The target is cytosine deaminase.

Target sequence: MVRSEDYQAMLDVAIAEARLGLAEGGIPIGAAMFDGEGNLLGRGHNRRVQENDPSVHAETDAFRKAGRQRSYRNCTMVTTLAPCWYCSGLVRQFNIGTLVVGESVNFQGGAQWLRDHGVKVIDLQSSECVDLLANYVVANPAIWNEDIGQD

Starting minibinder: QESPEEKLARLLKEAAENVRDLARKVIERIKADPEIGYKSLKILVNAVKSFAKDELRRVAKAVQ

Predicted starting complex, target first:
Amino acid sequence: MVRSEDYQAMLDVAIAEARLGLAEGGIPIGAAMFDGEGNLLGRGHNRRVQENDPSVHAETDAFRKAGRQRSYRNCTMVTTLAPCWYCSGLVRQFNIGTLVVGESVNFQGGAQWLRDHGVKVIDLQSSECVDLLANYVVANPAIWNEDIGQD
Amino acid sequence: QESPEEKLARLLKEAAENVRDLARKVIERIKADPEIGYKSLKILVNAVKSFAKDELRRVAKAVQ
């Protein structure tokens, strides 16, 4: 069973993905999936800019990189930012048992909806995650607004 | 403009820098938390391995 002290290590993996995405010019949001033993299954980051594909959020990228699993209910997904509505749907649809988010200040998304439907949602309240994304948003408001559907 | 050899050298340098930056952050985390557990260490070390494999794959693909 993954312990609470391990969630910070998992978040560090997601932060590294976010910074890789930033170095590529993209929105610095990262994610990773781990099995019930804490083994890394997949990692990814937002690629809307890099791939010109708004459907590639950090969560969907990490999920596809984790590959086909028979069950996700013992898995942990970690993200640097609370998931948007369709990524929250992904978590719910596949019964991903634990969602760890780095922050929900820049965007709250579907985290409460997931809690209401039995997902264990842990917010680590990481100032590093908050600042990383906020700095990008200040510099690139149009790109951020597109990603959250705010024309 | 950039020869194939120059491109390979640049890609290798970028890969090495990316992996080094992650490894440095991992070392700093270990130093900052003397009570860090074995599972957290394994998570971080395996992440460095995962990033390194991806960087090497990217470089190898670019020279195909």

All structures and outcomes here are computed, with each design judged by a model's prediction of its interface and never by experiment.

## Round 1: N18I

With N18I, on the binder's first helix, predicted affinity rises. Asn18 only grazes the target's Leu20, whereas Ile18 packs against Ala16, Arg19 and Leu20 on a target helix. A branched hydrocarbon probably suits this largely nonpolar patch better than an amide. The binder's Arg10 also gains a hydrogen bond to the target's Ala23 backbone, and its Leu11 settles against Ala23 and Glu24. The mutation is kept.

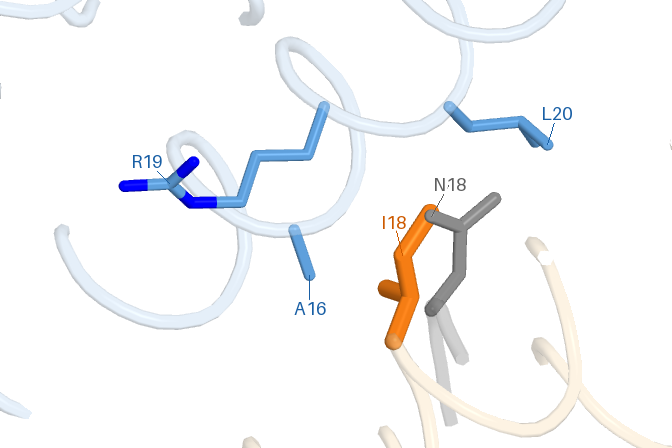
N18I beside the target's Ala16, Arg19 and Leu20, with the old side chain in gray, the new one in orange and target residues in blue. Each close-up shows one of several predicted models, with close polar atoms joined by dashes; only those that persist from model to model count as bonds in the text.

## Round 2: E14P and A15T

Together, E14P and A15T weaken predicted binding. Pro14 rests on the target's Ala23 as Glu14 does, and Thr15, like Ala15, hardly reaches Leu20. However, the binder's Arg10 and Leu11 lose their hold around Ala23. Proline may distort the first helix, though its effect cannot be separated from the threonine's. Both are dropped.

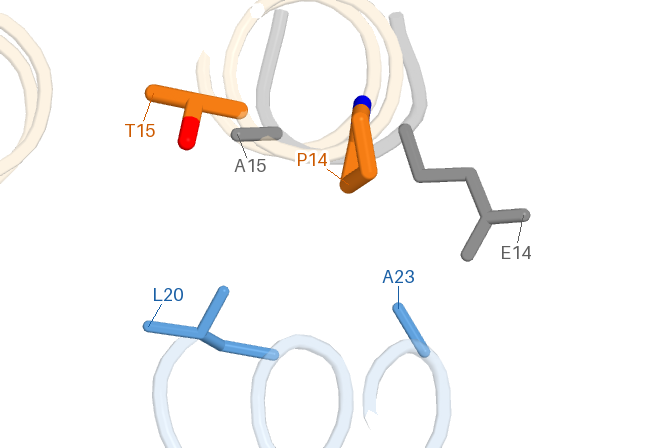
E14P and A15T with the target's Leu20 and Ala23.

## Round 3: R10K

Predicted affinity falls with R10K. Arg10 hydrogen-bonds to the backbone of the target's Ala23, but Lys10 finds no lasting partner, and the binder's Leu11 comes away too. The charge is unchanged, so arginine's reach and broad hydrogen-bonding group are the likely advantage. Arg10 stays.

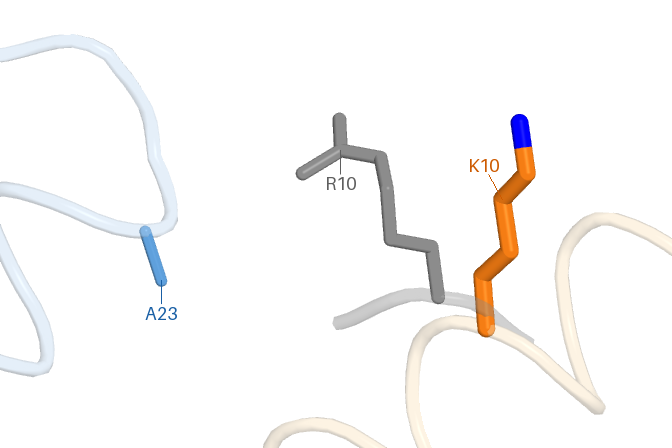
R10K near the target's Ala23.

## Round 4: R29Q

R29Q leaves predicted binding about the same. On the first helix, Arg29 lies against the target's Gln8 and forms a salt bridge with Asp12, while Gln29 makes no consistent contact. The bridge seems to contribute little, and the mutation is not kept.

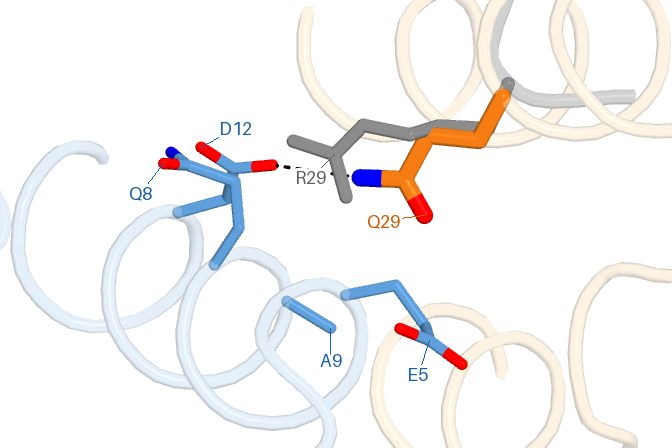
R29Q with the target's Glu5, Gln8, Ala9 and Asp12.

## Round 5: F51W

Predicted binding is weaker with F51W, on the second helix. Phe51 packs against the target's Ala16, Glu17, Leu20 and Arg43, and Trp51 retains only Arg43. The larger ring may not fit between the target's helix and the strand bearing Arg43. The best design so far keeps Phe51.

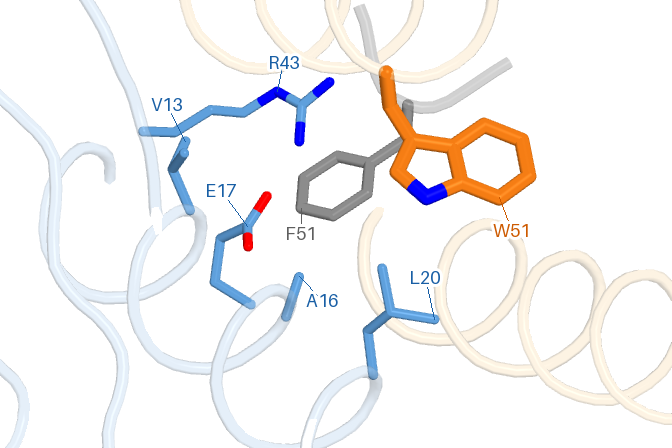
F51W among the target's Val13, Ala16, Glu17, Leu20 and Arg43.

## Round 6: L22E and D54A

The pair L22E and D54A lowers predicted affinity. Leu22, on the first helix, covers the target's Asp12 and Ala16, whereas Glu22 loses Ala16 and brings a negative charge up to Asp12. On the second helix, Ala54 trades the salt bridge between Asp54 and the target's Arg43 for packing on Ala16 and Leu20. The binder shifts, detaching its Arg10 and Leu11. Charge repulsion or the missing bridge could be responsible, and neither mutation is retained.

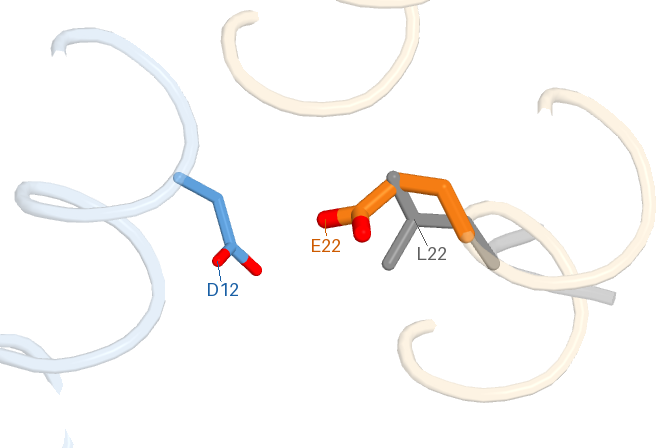
L22E next to the target's Asp12.

## Round 7: K25R

K25R makes little difference to predicted affinity. Like Lys25 on the first helix, Arg25 packs on the target's Asp12 and forms salt bridges with Asp12 and Glu128, though it also approaches the positive Arg19. Either basic residue appears to serve this acidic site, and Lys25 remains.

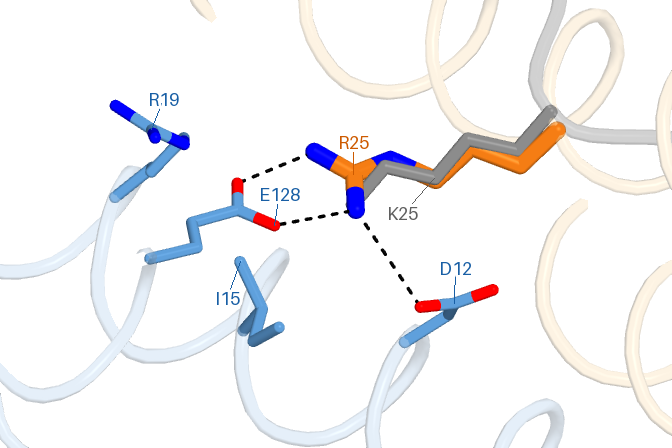
K25R with the target's Asp12, Ile15, Arg19 and Glu128.

## Round 8: V19T and I36R

Predicted binding is stronger with V19T and I36R together. Neither Val19 nor Thr19, on the first helix, has a stable target contact. On the second helix, Ile36 skims the target's Arg3 and Arg36 skims Glu5. A positive charge may suit that acidic neighborhood, but the contacts do not explain the gain or show which mutation supplies it. Both carry forward.

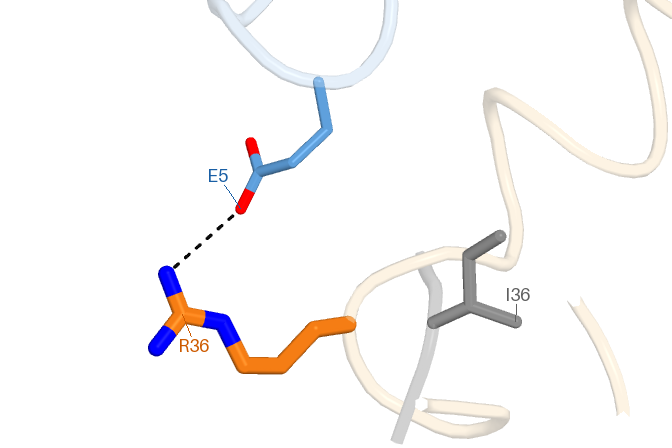
I36R near the target's Glu5.

## Round 9: L44Q

L44Q brings a fall in predicted affinity. Both Leu44 and Gln44 pack from the second helix onto the target's Ala9, but a polar amide is probably a poorer partner for that methyl group. Elsewhere, the binder's Arg58 loses its salt bridge to the target's Glu24, and its Lys42 loses a hydrogen bond to the target's Asn39. Leu44 stays.

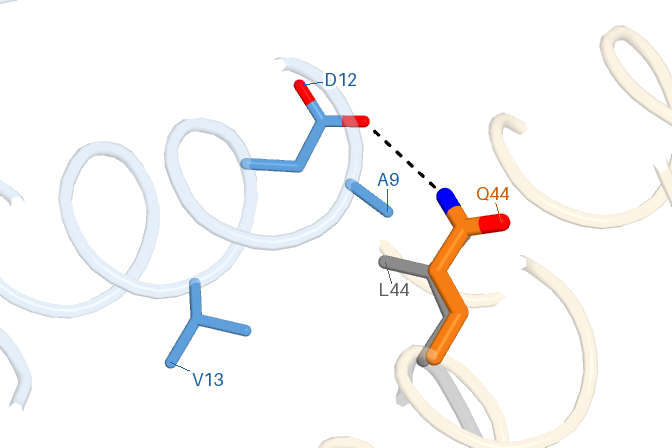
L44Q facing the target's Ala9, Asp12 and Val13.

## Round 10: L22A and R36H

With L22A and R36H, predicted binding is far weaker. Ala22 loses Leu22's packing on the target's Asp12 and Ala16, while His36 sits more closely against Glu5 than Arg36 does. As in round 6, the binder shifts and its Arg10 and Leu11 let go. That parallel suggests Leu22 helps seat the first helix, although a second mutation accompanies its replacement each time. Both mutations are discarded.

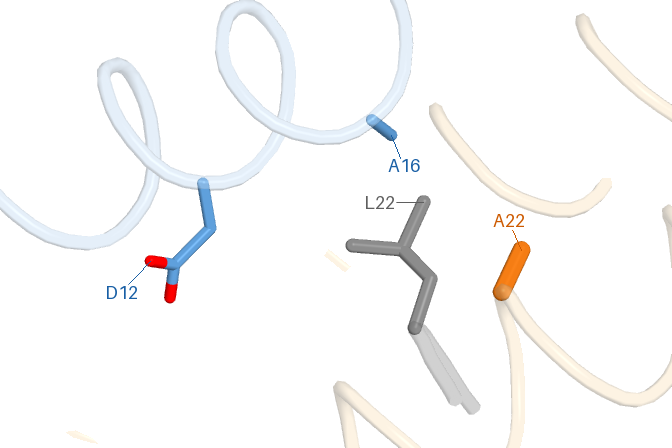
L22A opposite the target's Asp12 and Ala16.

## Round 11: I18W and K39H

Predicted affinity falls sharply when I18W is combined with K39H. Trp18 keeps the target's Leu20 and reaches Ala23, but gives up Ile18's contacts with Ala16 and Arg19. The binder's Arg10 and Leu11 again disengage. On the second helix, His39 only brushes the target's Met1 and Asp6, as Lys39 does. Tryptophan's bulk is the more plausible cause, though it is not tested alone. Neither is kept.

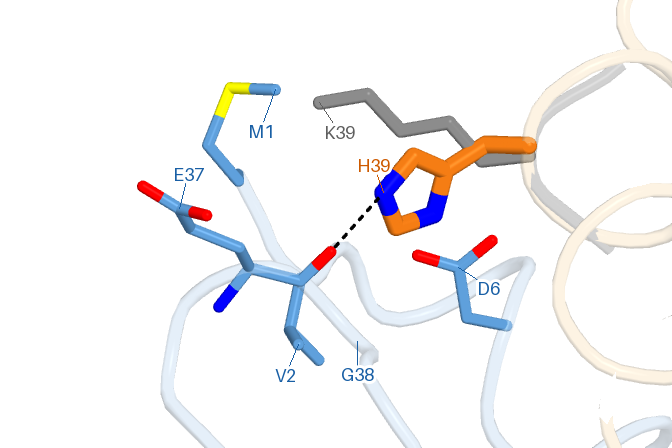
K39H with the target's Met1, Val2, Asp6, Glu37 and Gly38.

## Round 12: R29D

Predicted binding is essentially unchanged by R29D. Arg29 packs on the target's Ala9 and pairs with Asp12, whereas Asp29 merely puts a like charge near Asp12. Tolerance of a reversed charge strengthens the inference that this salt bridge is dispensable. The best design so far retains Arg29.

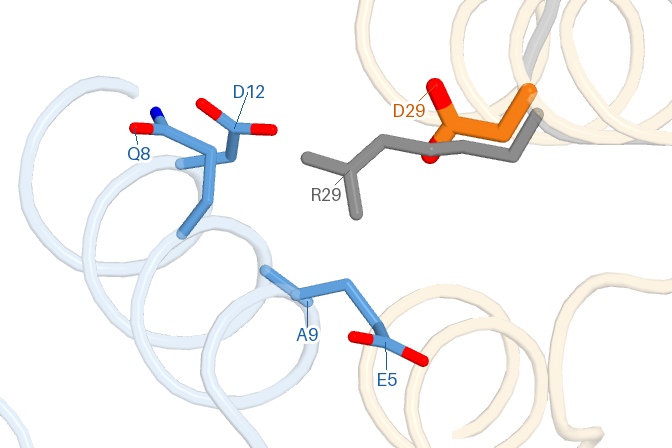
R29D with the target's Glu5, Gln8, Ala9 and Asp12.

## Round 13: K39Q

K39Q holds predicted affinity roughly level. Where Lys39 scarcely meets the target, Gln39 packs on Asp6 and hydrogen-bonds to it and to the Met1 backbone. The binder's Ser40 gains hydrogen bonds too, while its Lys42 loses the one to the target's Asn39. Such bonds may do little more than replace bonds to water. The mutation is set aside.

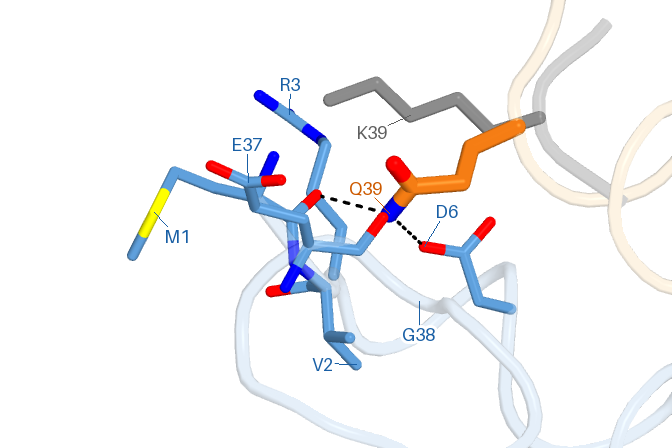
K39Q with the target's Met1, Val2, Arg3, Asp6, Glu37 and Gly38.

## Round 14: F51I

F51I strengthens predicted binding. In the best design so far, Phe51 touches the target's Ala16, Glu17 and Arg43, whereas Ile51 packs on Leu20 and Arg43. The binder's Leu22 now reaches the target's Val13, and its Ser50 packs on Arg43, although its Leu44 leaves Ala9. Given the decline with tryptophan, a compact hydrophobic side chain probably lets the surfaces fit better here. Ile51 is adopted.

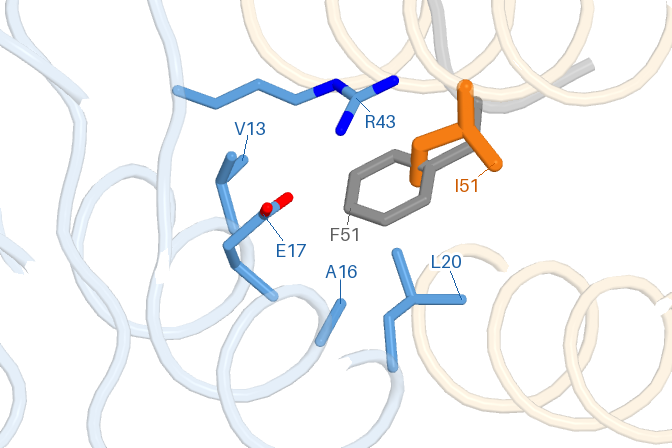
F51I among the target's Val13, Ala16, Glu17, Leu20 and Arg43.

## Round 15: R29Y

With R29Y, predicted affinity stays about where it is. Tyr29 replaces Arg29's packing on the target's Gln8 and salt bridge to Asp12 with hydrogen bonds to Asp12 and the Gln8 and Ala9 backbone, plus packing on Ala9. The position seems indifferent to very different chemistries, and Arg29 remains.

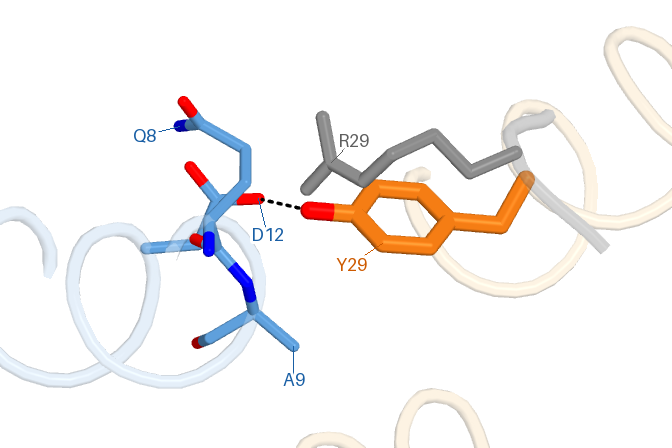
R29Y beside the target's Gln8, Ala9 and Asp12.

## Round 16: S40L

Predicted affinity rises with S40L, on the second helix. Ser40 and Leu40 both make only glancing contact with the target's Glu5, Asp6 and Ala9, so direct packing does not explain the gain. Nearby, the binder's Arg36 forms a salt bridge with the target's Asp6, and its Lys39 hydrogen-bonds to the Glu37 backbone. Leucine favors helices more than serine does and may steady this stretch. It is carried forward.

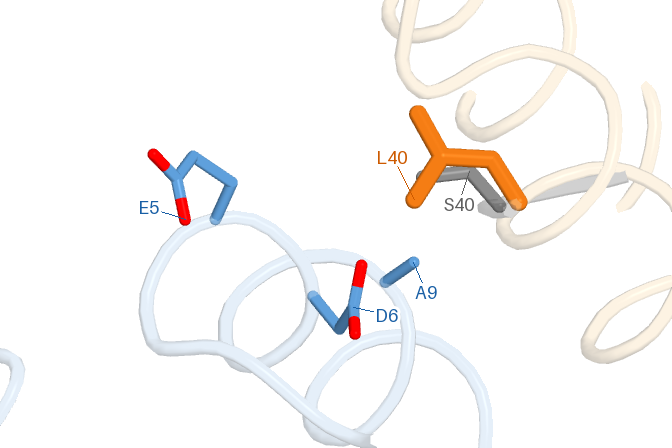
S40L near the target's Glu5, Asp6 and Ala9.

## Round 17: R58D

R58D has no appreciable effect on predicted binding. Arg58, late in the second helix, forms a salt bridge with the target's Glu24, and Asp58 has no persistent contact. This outlying bridge apparently adds little, and the mutation is not taken up.

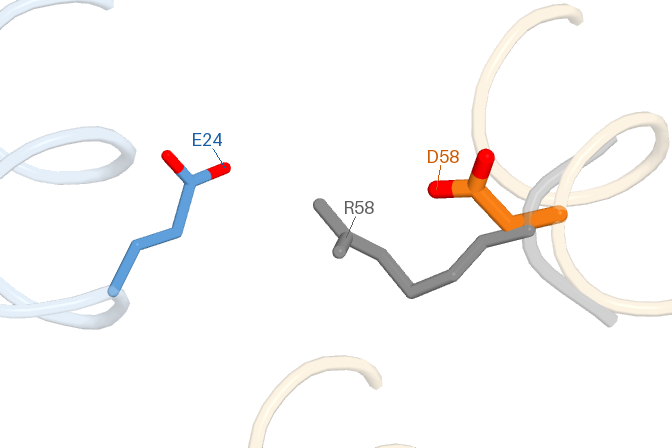
R58D near the target's Glu24.

## The resulting design

The best design overall comes from round 16 and carries N18I, V19T, I36R, S40L and F51I. Its predicted binding is far stronger than that of the starting design, and its interface is modelled with confidence.

Final sequence: QESPEEKLARLLKEAAEITRDLARKVIERIKADPERGYKLLKILVNAVKSIAKDELRRVAKAVQ

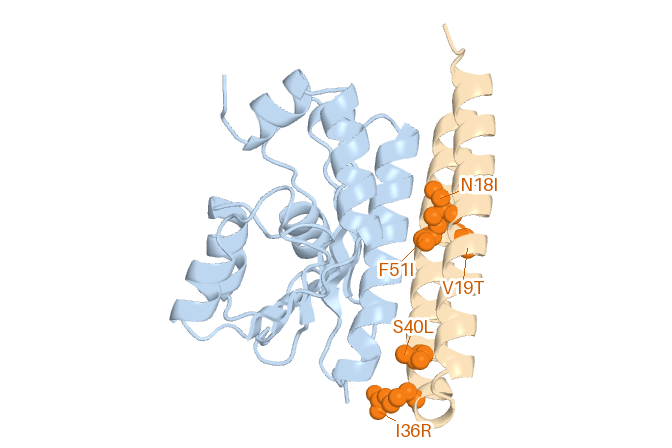
The whole final complex, with the target in pale blue, the binder in pale orange and side chains that differ from the start as orange spheres.

## What this target wants

The predictions favor medium-sized hydrophobic side chains along the target helix running through Ala9, Val13, Ala16 and Leu20. The binder's Ile18 and Ile51 each improve predicted binding on their own, and both reach Leu20. Leu22 appears to support the pose, and leucine is preferred to glutamine at binder position 44. The binder's Ile43, against the target's Ala9, Met10 and Phe34, and its Ala47, against Val13, extend this surface but are untested.

At one end, the predictions favor arginine at binder position 10, bonding to the target's Ala23 backbone with the binder's Leu11 packed alongside. At the other, they favor leucine at binder position 40, probably for an indirect reason. The binder's Arg36 ends up paired with the target's Asp6, but its benefit is established only together with Thr19.

Lysine and arginine serve equally at binder position 25, facing the target's Asp12 and Glu128. The binder's Ser50 and Asp54 engage the target's Arg43, though neither is changed alone. Salt bridges from binder positions 29 and 58 look optional, and added hydrogen bonds at 29 or 39 bring no predicted gain.

The predictions argue against tryptophan at binder position 51, lysine at 10 and glutamine at 44. With less certainty, because these come from paired mutations, they also disfavor tryptophan at 18, proline at 14, and a small or acidic residue at 22.